User: What is the target?

Reply: It is a fimbrial biogenesis chaperone from Escherichia coli, possibly just one domain of it.

User: Where does this 71-residue minibinder sit on it?

Target: MSIALIIKASPLVWIRRFLWIAHTVMNNTMKCLYGLLTLVASISSFSLFAASLQVTPVNLFFEKNENAKAVYLSNSGPHDVRAQLRLYLWEQENGKDVLTDARDLVASPPMTQIPPGKTQMVRMLMVQPPPGSRERSWRLIVDELPPAIDSTASSDNHVNFLLRYSVPVFAGGDTSHKR

Starting binder: DDYFILIIIVIIITKNGKRYTLEFEYPIDPDEDPFDVSKITIEVVREGDTLFVTVTDPNGNTQEESVKIDD

Folding the sequences together gives this model.
Amino acid sequence: MSIALIIKASPLVWIRRFLWIAHTVMNNTMKCLYGLLTLVASISSFSLFAASLQVTPVNLFFEKNENAKAVYLSNSGPHDVRAQLRLYLWEQENGKDVLTDARDLVASPPMTQIPPGKTQMVRMLMVQPPPGSRERSWRLIVDELPPAIDSTASSDNHVNFLLRYSVPVFAGGDTSHKR
Amino acid sequence: DDYFILIIIVIIITKNGKRYTLEFEYPIDPDEDPFDVSKITIEVVREGDTLFVTVTDPNGNTQEESVKIDD
């Protein structure tokens, strides 16, 4: 075995390659770490919310001699919920829905505040019976109202969500309306 | 005609005295299983000057809307 062959395989060549590899790996590791830190720093804030107001029942049909029905508003949330109920006569004109003030059907109470975990009964009262066999239709609008207190809102960043229900109500006719 | 129950989720975002409103509509067939609003989830994610709002319904379907906010 010649001395030239041993020198060609000497540790000096391996040391230089090792130093180059180590430098390259260290630089790539720093770039990957810096890229990971940049990715983490770009994560946006987020919030998770759940709805709290529920309306039951949602199928409202007045039988021929029925003058009152109960609707229940339930609050499953941790805060008071204020709700408003409005009834509109529902008709169609040229294939479009038309809503006008109801005169023959009323909700009582028309507004309520529901404590956490509580249920409010609202009565729908037929104060004017529908004429003959003609079917009549209404929309019951149940609106969750925003909180009445708006203190510090100019300085706060917050998200509120509100529910609105539009529930069909029917009376009269031969009950041939189906789903 | 068959008519649906309309559930509207109104999202009000207040930032620096400005108000942004997003609405998500859910027409519900009254003959189907009840739409359990307690299973609705709402996620808000900010990327730069844009808020992304995602609503997940009780069936796991998602709707997303976005609004650009001023700081």
């Amino acid at each position: 075995m010649s001395i030239a062959l041993i020198i060609k395989a000497s540790p000096l060549v391996w040391i230089r390659r090792f130093l180059w590899i180590a430098h390259t790996v260290m630089n790539n590791t720093m770039k990957c770490l810096y890229g990971l830190l940049t990715l983490v720093a770009s994560i946006s804030s987020f919030s998770l919310f759940a709805a709290s107001l529920q309306v039951t029942p949602v199928n409202l049909f007045f039988e021929k001699n029925e003058n009152a029905k109960a609707v229940y508003l339930s609050n499953s949330g941790p805060h008071d919920v204020r709700a408003q109920l409005r009834l509109y006569l529902w008709e169609q004109e040229n294939g479009k829905d038309v809503l006008t003030d109801a005169r023959d059907l009323v909700a009582s109470p028309p507004m309520t505040q529901i404590p956490p975990g509580k249920t409010q009964m609202v009565r729908m009262l037929m104060v004017q019976p529908p004429p003959g066999s003609r079917e009549r239709s209404w929309r019951l609008i149940v609106d969750e109202l925003p909180p009445a207190i708006d203190s510090t809102a100019s300085s706060d960043n917050h998200v509120n969500f509100l529910l609105r229900y539009s529930v069909p109500v029917f009376a009269g006719g031969d009950t041939s309306h189906k789903r | 005609d068959d008519y649906f129950i309309l559930i509207i989720i109104v999202i009000i975002i207040t930032k620096n005295g400005k108000r942004y409103t997003l609405e998500f509509e859910y027409p519900i067939d009254p003959d189907e299983d009840p739409f359990d609003v307690s299973k609705i989830t709402i996620e808000v994610v900010r990327e730069g000057d844009t808020l992304f709002v995602t609503v997940t319904d009780p069936n796991g379907n998602t709707q997303e809307e976005s609004v650009k906010i001023d700081d």

Reply: Its first strand pairs with the target strand from His158 to Ser166, and its third runs beside target Phe46 to Phe49. Nothing here is measured: all structures and binding effects are computational predictions.

User: Would I42L give a stronger or weaker binder?

Reply: Stronger, as predicted, so it becomes the reference. Leucine keeps isoleucine's backbone bond to target Phe49 and its packing against Phe49 and Phe161, perhaps fitting these rings better. The pose shifts: binder Thr41 reaches target Ala50, and Ile5 replaces Leu6 opposite target Ser166, suggesting that the first strand slips by one residue.

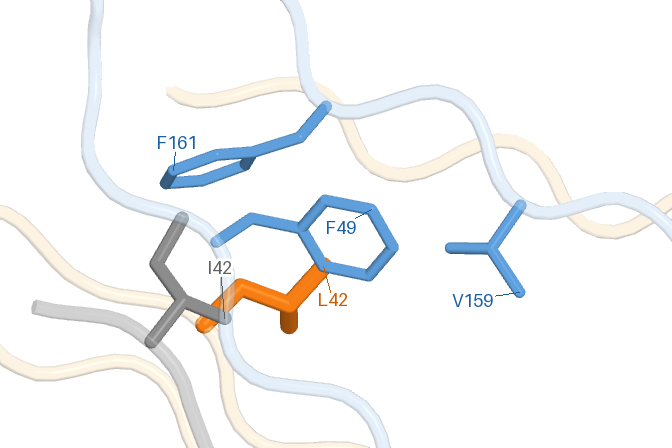
I42L beside target Phe49, Val159 and Phe161, with the old side chain gray, the new orange and the target blue. The close-ups each come from a single predicted structure, whose polar contacts are dashed; some don't hold up in repeat predictions, and the text doesn't count them.

User: Is complex formation favoured or disfavoured by E43Y?

Reply: Disfavoured, in the prediction. This third-strand side chain moves from target Leu48 to Phe46. The pose shifts and binder Val44 loses its backbone bond to target Ser47, so the bulky ring may disturb strand pairing.

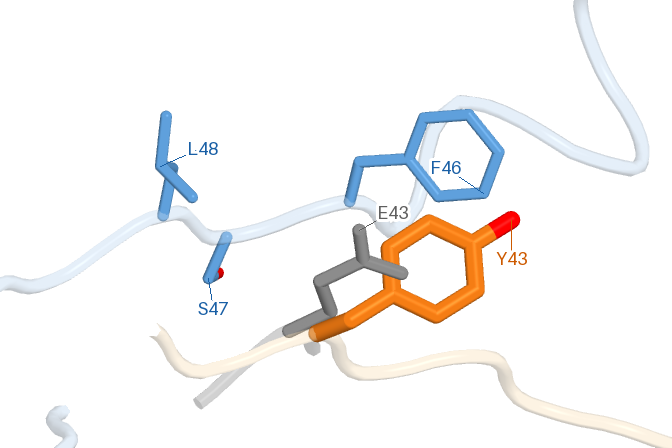
E43Y with target Phe46, Ser47 and Leu48.

User: Give me a call on V10T/L42V/E47P: keep, cut, or indifferent?

Reply: Cut; predicted binding worsens. Binder Thr10 gains a backbone bond to target Leu162, Val42 keeps leucine's partners, and Pro47 loses glutamate's contact with target Leu39. No single substitution can be blamed from this trial.

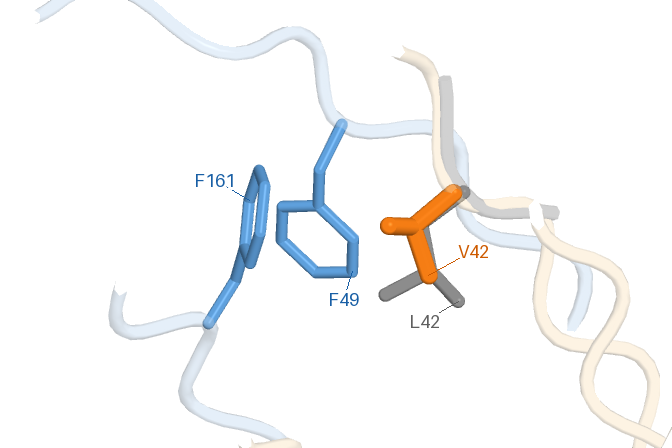
L42V with target Phe49 and Phe161.

User: Is I5M better, worse, or the same as the reference?

Reply: About the same computationally, and not retained. This first-strand position trades backbone pairing with target Ser166 for a backbone bond to Arg139. Binder Phe35 gains target Val58 while Ile40 loses packing on Ala51, so gains may offset losses.

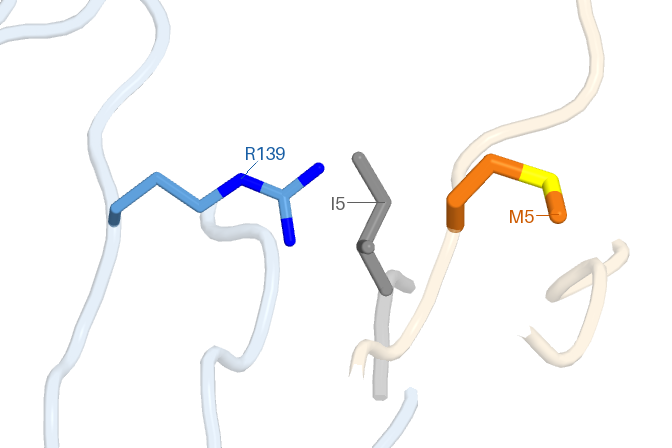
I5M with target Arg139.

User: Rate V10L as a modification to binding.

Reply: Most likely harmful, by prediction. Binder Val10 only grazes target Val159 to Phe161, whereas leucine packs against Leu162 and pairs with its backbone. Binder Leu6 returns to target Ser166, suggesting that the starting strand alignment is back and outweighs the extra packing.

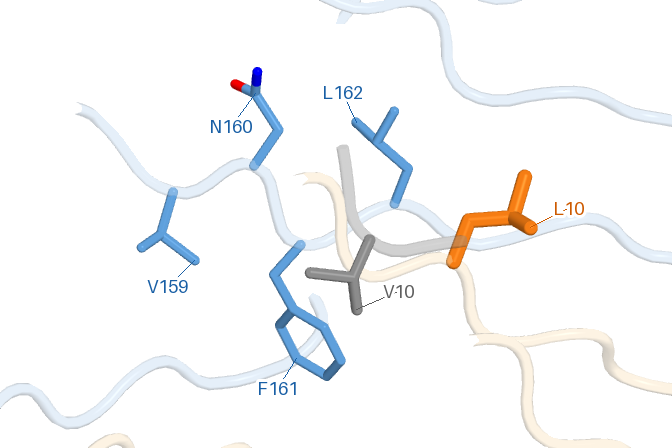
V10L with target Val159, Asn160, Phe161 and Leu162.

User: Would V44R make binding stronger or weaker?

Reply: Weaker, as modelled. Binder Val44 pairs with target Ser47 and rests against Val159. Arginine loses the pairing and hardly reaches Val159, and binder Leu42 stops packing on target Phe49. A long, charged side chain seems ill suited to this hydrophobic spot.

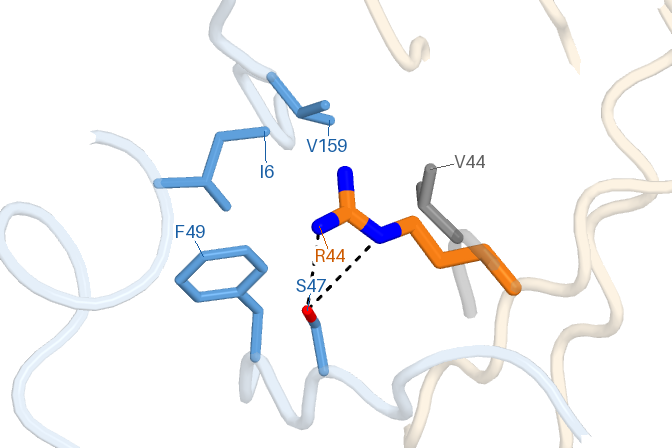
V44R with target Ser47, Phe49 and Val159.

User: Does E43Q favour or disfavour the complex?

Reply: Neither; predicted formation is about unchanged, and the reference stands. Glutamine moves from target Leu48 to Phe46, as tyrosine does, so that switch hardly explains tyrosine's result. Size may matter more here than charge.

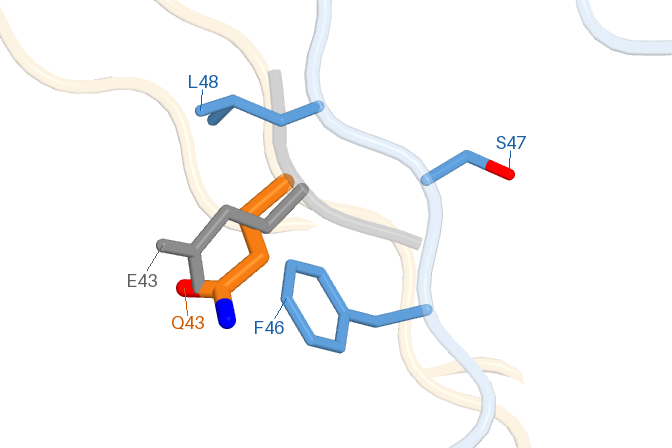
E43Q with target Phe46, Ser47 and Leu48.

User: Keep, cut, or indifferent on K15I?

Reply: Indifferent; predicted binding is flat, so lysine stays. This loop residue gives up contact with target Ser155 and a backbone bond to Asn157, and packs on Asn157 instead. The pose shifts, with binder Leu6 back at target Ser166 and Leu42 unpaired from Phe49. The contacts don't explain why this costs so little.

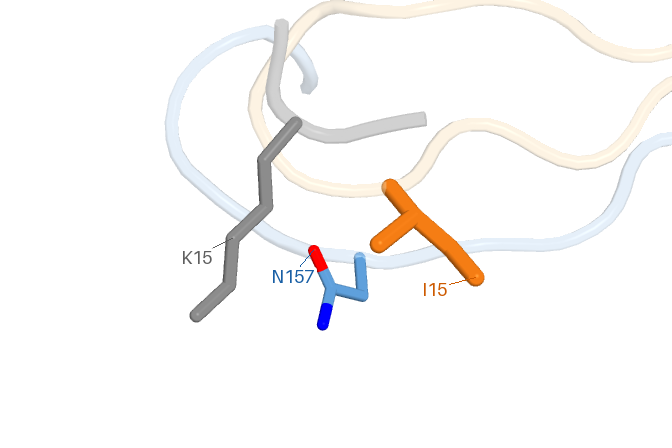
K15I with target Asn157.

User: Is V10T alone better, worse, or the same?

Reply: Worse, in the prediction. Like leucine, threonine replaces valine's glancing contacts with a backbone bond to target Leu162, and binder Leu6 returns to target Ser166. Since polar and hydrophobic replacements both lose, strand alignment is a likelier cause than polarity.

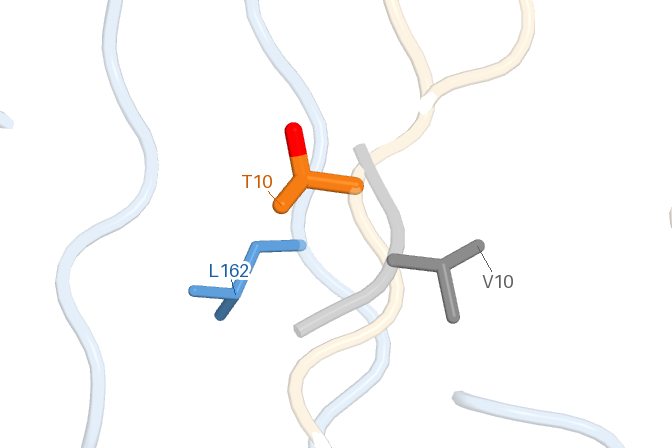
V10T with target Leu162.

User: How would you rate T41P?

Reply: Most likely harmful to predicted binding. Binder Thr41 rests against target Ala50, while proline makes no lasting contact. The pose shifts, and neighbouring Leu42 loses both pairing and packing with target Phe49. Proline's restricted backbone probably distorts the strand.

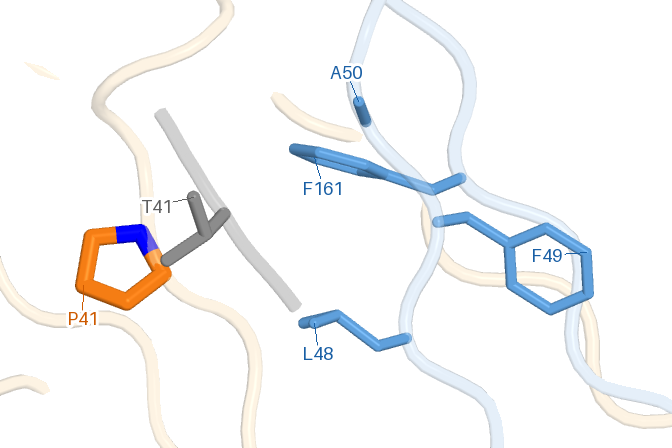
T41P with target Leu48, Phe49, Ala50 and Phe161.

User: Would I13V give a stronger or weaker binder?

Reply: Weaker, as computed. Binder Ile13 pairs with the backbone of target His158, whereas the shorter valine packs against Val159 instead. The pose shifts toward the starting alignment, and that lost pairing may contribute.

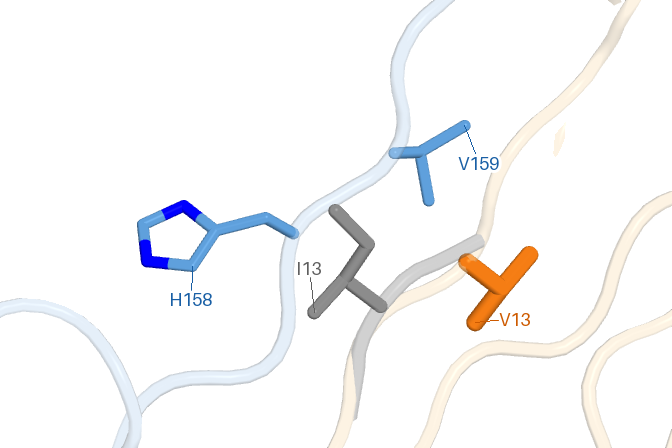
I13V with target His158 and Val159.

User: Is complex formation favoured by I40M?

Reply: It is predicted to be disfavoured. Binder Ile40, in the loop before the third strand, both pairs and packs with target Ala51. Methionine holds no steady contact, and binder Val44 unpairs from target Ser47 as the pose shifts. A branched, less flexible side chain may anchor this stretch better.

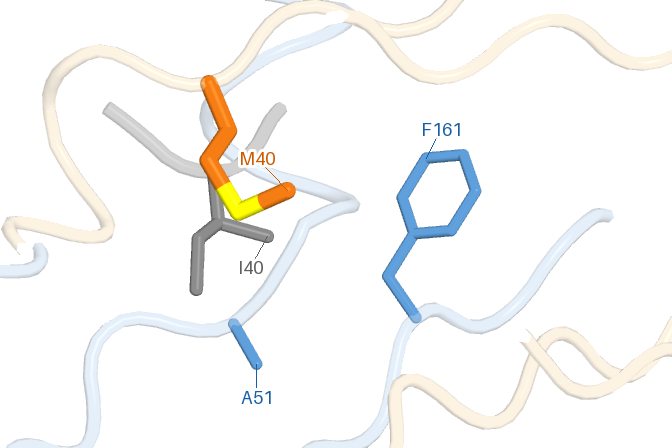
I40M with target Ala51 and Phe161.

User: What is your call on V37I?

Reply: Keep; predicted binding improves, making this the reference. The loop residue still packs on target Ala51 and Gln54, though it loses Leu53 and a backbone bond to Gln54. Binder Ile40 now reaches target Phe161, so the extra methyl group may help seat the loop.

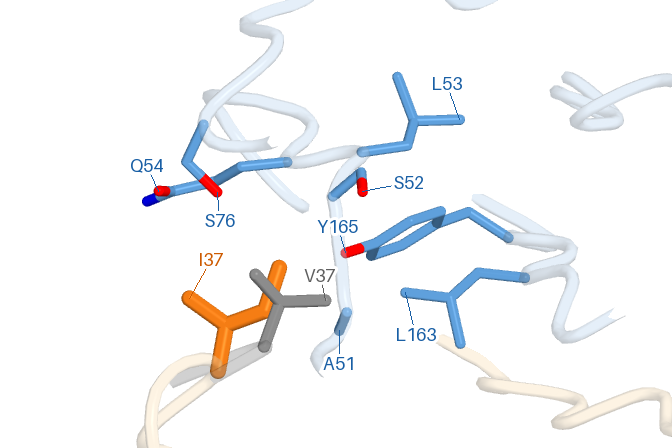
V37I with target Ala51, Leu53, Gln54, Leu163 and Tyr165.

User: Is D2E/K15R/V45A better, worse, or the same?

Reply: Worse, by prediction. Binder Glu2 leaves target Phe170 and merely brushes Trp90. Arg15 packs on target Asn157 without lysine's backbone bond, and Ala45 trades target Phe46 for Lys8. The pose shifts, and the substitutions' effects cannot be separated.

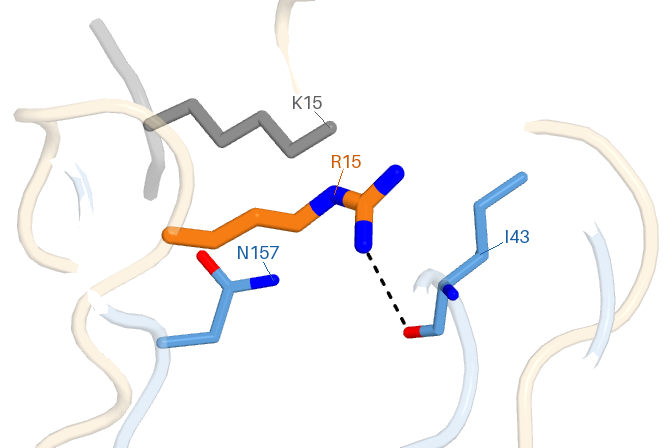
K15R with target Ile43 and Asn157.

User: Rate Y3F for binding.

Reply: Most likely very harmful, with a large predicted drop. Binder Tyr3, just before the first strand, has a backbone bond to target Arg139; phenylalanine packs on Phe170 and Arg179 instead. The pose shifts, and binder Phe4 leaves target Val58 and Tyr165. The lost bond involves the backbone, so the hydroxyl's role remains unclear.

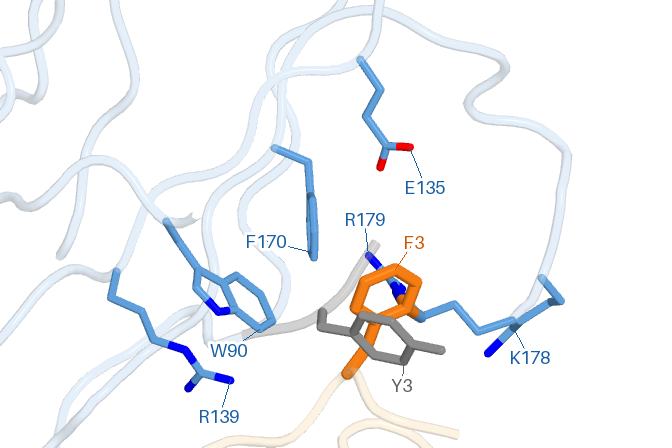
Y3F with target Arg139, Phe170 and Arg179.

User: Would D33T strengthen or weaken binding?

Reply: Neither; the prediction is comparable, and the reference stands. Neither side chain at this loop position steadily touches the target, which probably explains the tolerance.

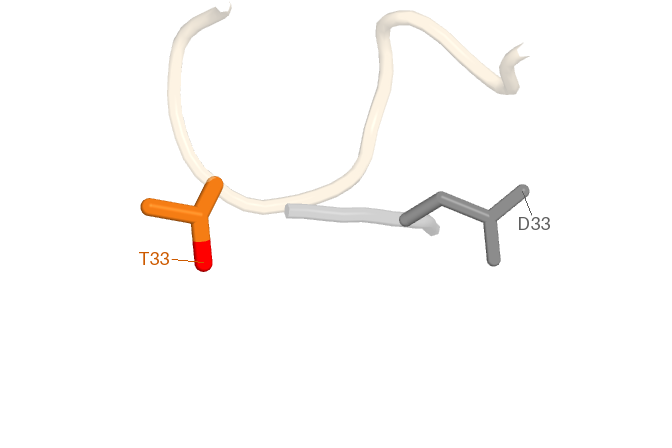
D33T, with no target residue close enough to draw.

User: Does R46F favour or disfavour the complex?

Reply: It is strongly disfavoured in the prediction. Binder Arg46 pairs with the backbone of target Ser45, whereas phenylalanine only grazes Ser44. The pose shifts, and binder Tyr3 loses its bond to target Arg139. An aromatic ring may suit this serine-lined edge poorly.

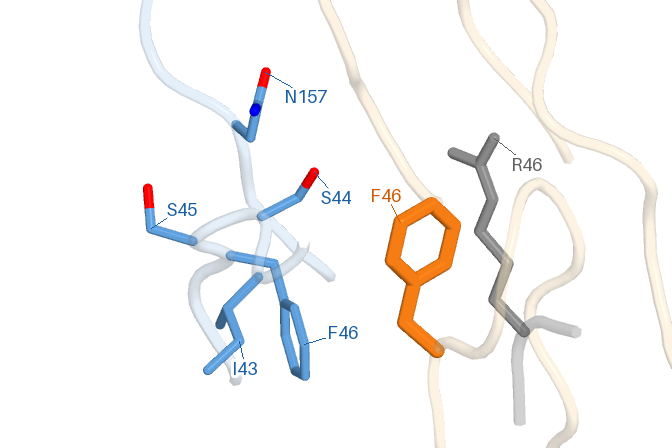
R46F with target Ser44, Ser45 and Phe46.

User: Keep, cut, or indifferent on I11E/I13V/D33T?

Reply: Keep; predicted binding improves, and all three enter the reference. Binder Glu11 retains backbone pairing with target Asn160 and adds a hydrogen bond to it. Val13 stays paired with target His158 and packs against it, while Thr33 makes no steady contact. Alone, I13V loses on an earlier reference and D33T is neutral. Glutamate is therefore a plausible contributor, but no trial isolates it.

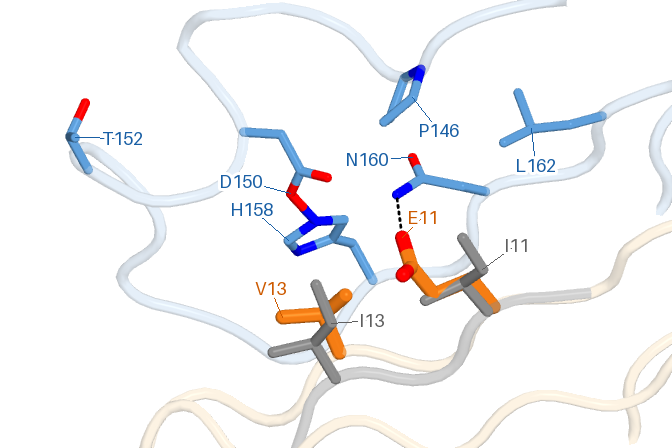
I11E and I13V with target His158, Asn160 and Leu162.

User: Which design is best overall?

Reply: The one carrying I11E/I13V/D33T/V37I/I42L, which is predicted to bind far better than the start, with a confidently modelled interface.

Final binder: DDYFILIIIVEIVTKNGKRYTLEFEYPIDPDETPFDISKITLEVVREGDTLFVTVTDPNGNTQEESVKIDD

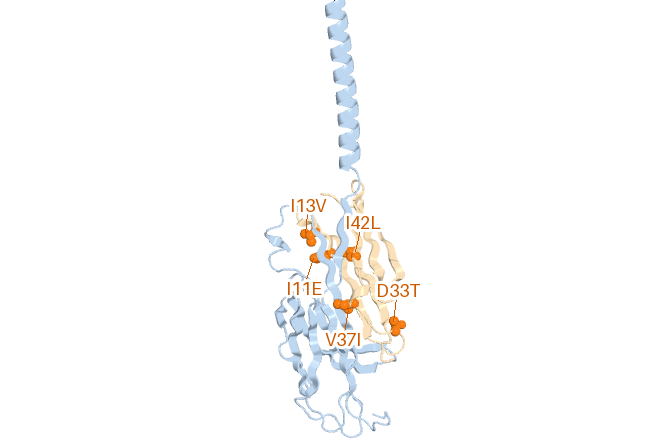
The final complex, with the target pale blue, the binder pale orange and side chains differing from the start as orange spheres.

User: What does this target want from a binder?

Reply: The predictions favour backbone pairing along two target strands. Binder Ile5, Ile7, Ile9, Glu11 and Val13 pair with target Ser166, Arg164, Leu162, Asn160 and His158, respectively. Binder Leu42, Val44 and Arg46 pair with target Phe49, Ser47 and Ser45.

They also favour hydrophobic packing: binder Phe4, Leu6 and Ile8 along target Phe161, Leu163 and Tyr165, isoleucines at 37 and 40 by target Ala51, leucine at 42 between the target's phenylalanines, and valine at 44 against target Val159. A hydrogen-bonding side chain at binder position 11 may help, and Tyr3, Val10 and Arg46 are best retained.

On the binder, the predictions argue against proline at 41, methionine at 40, arginine at 44 and aromatic rings at 43 or 46. New contacts seem worth little if they unsettle the strand pairing.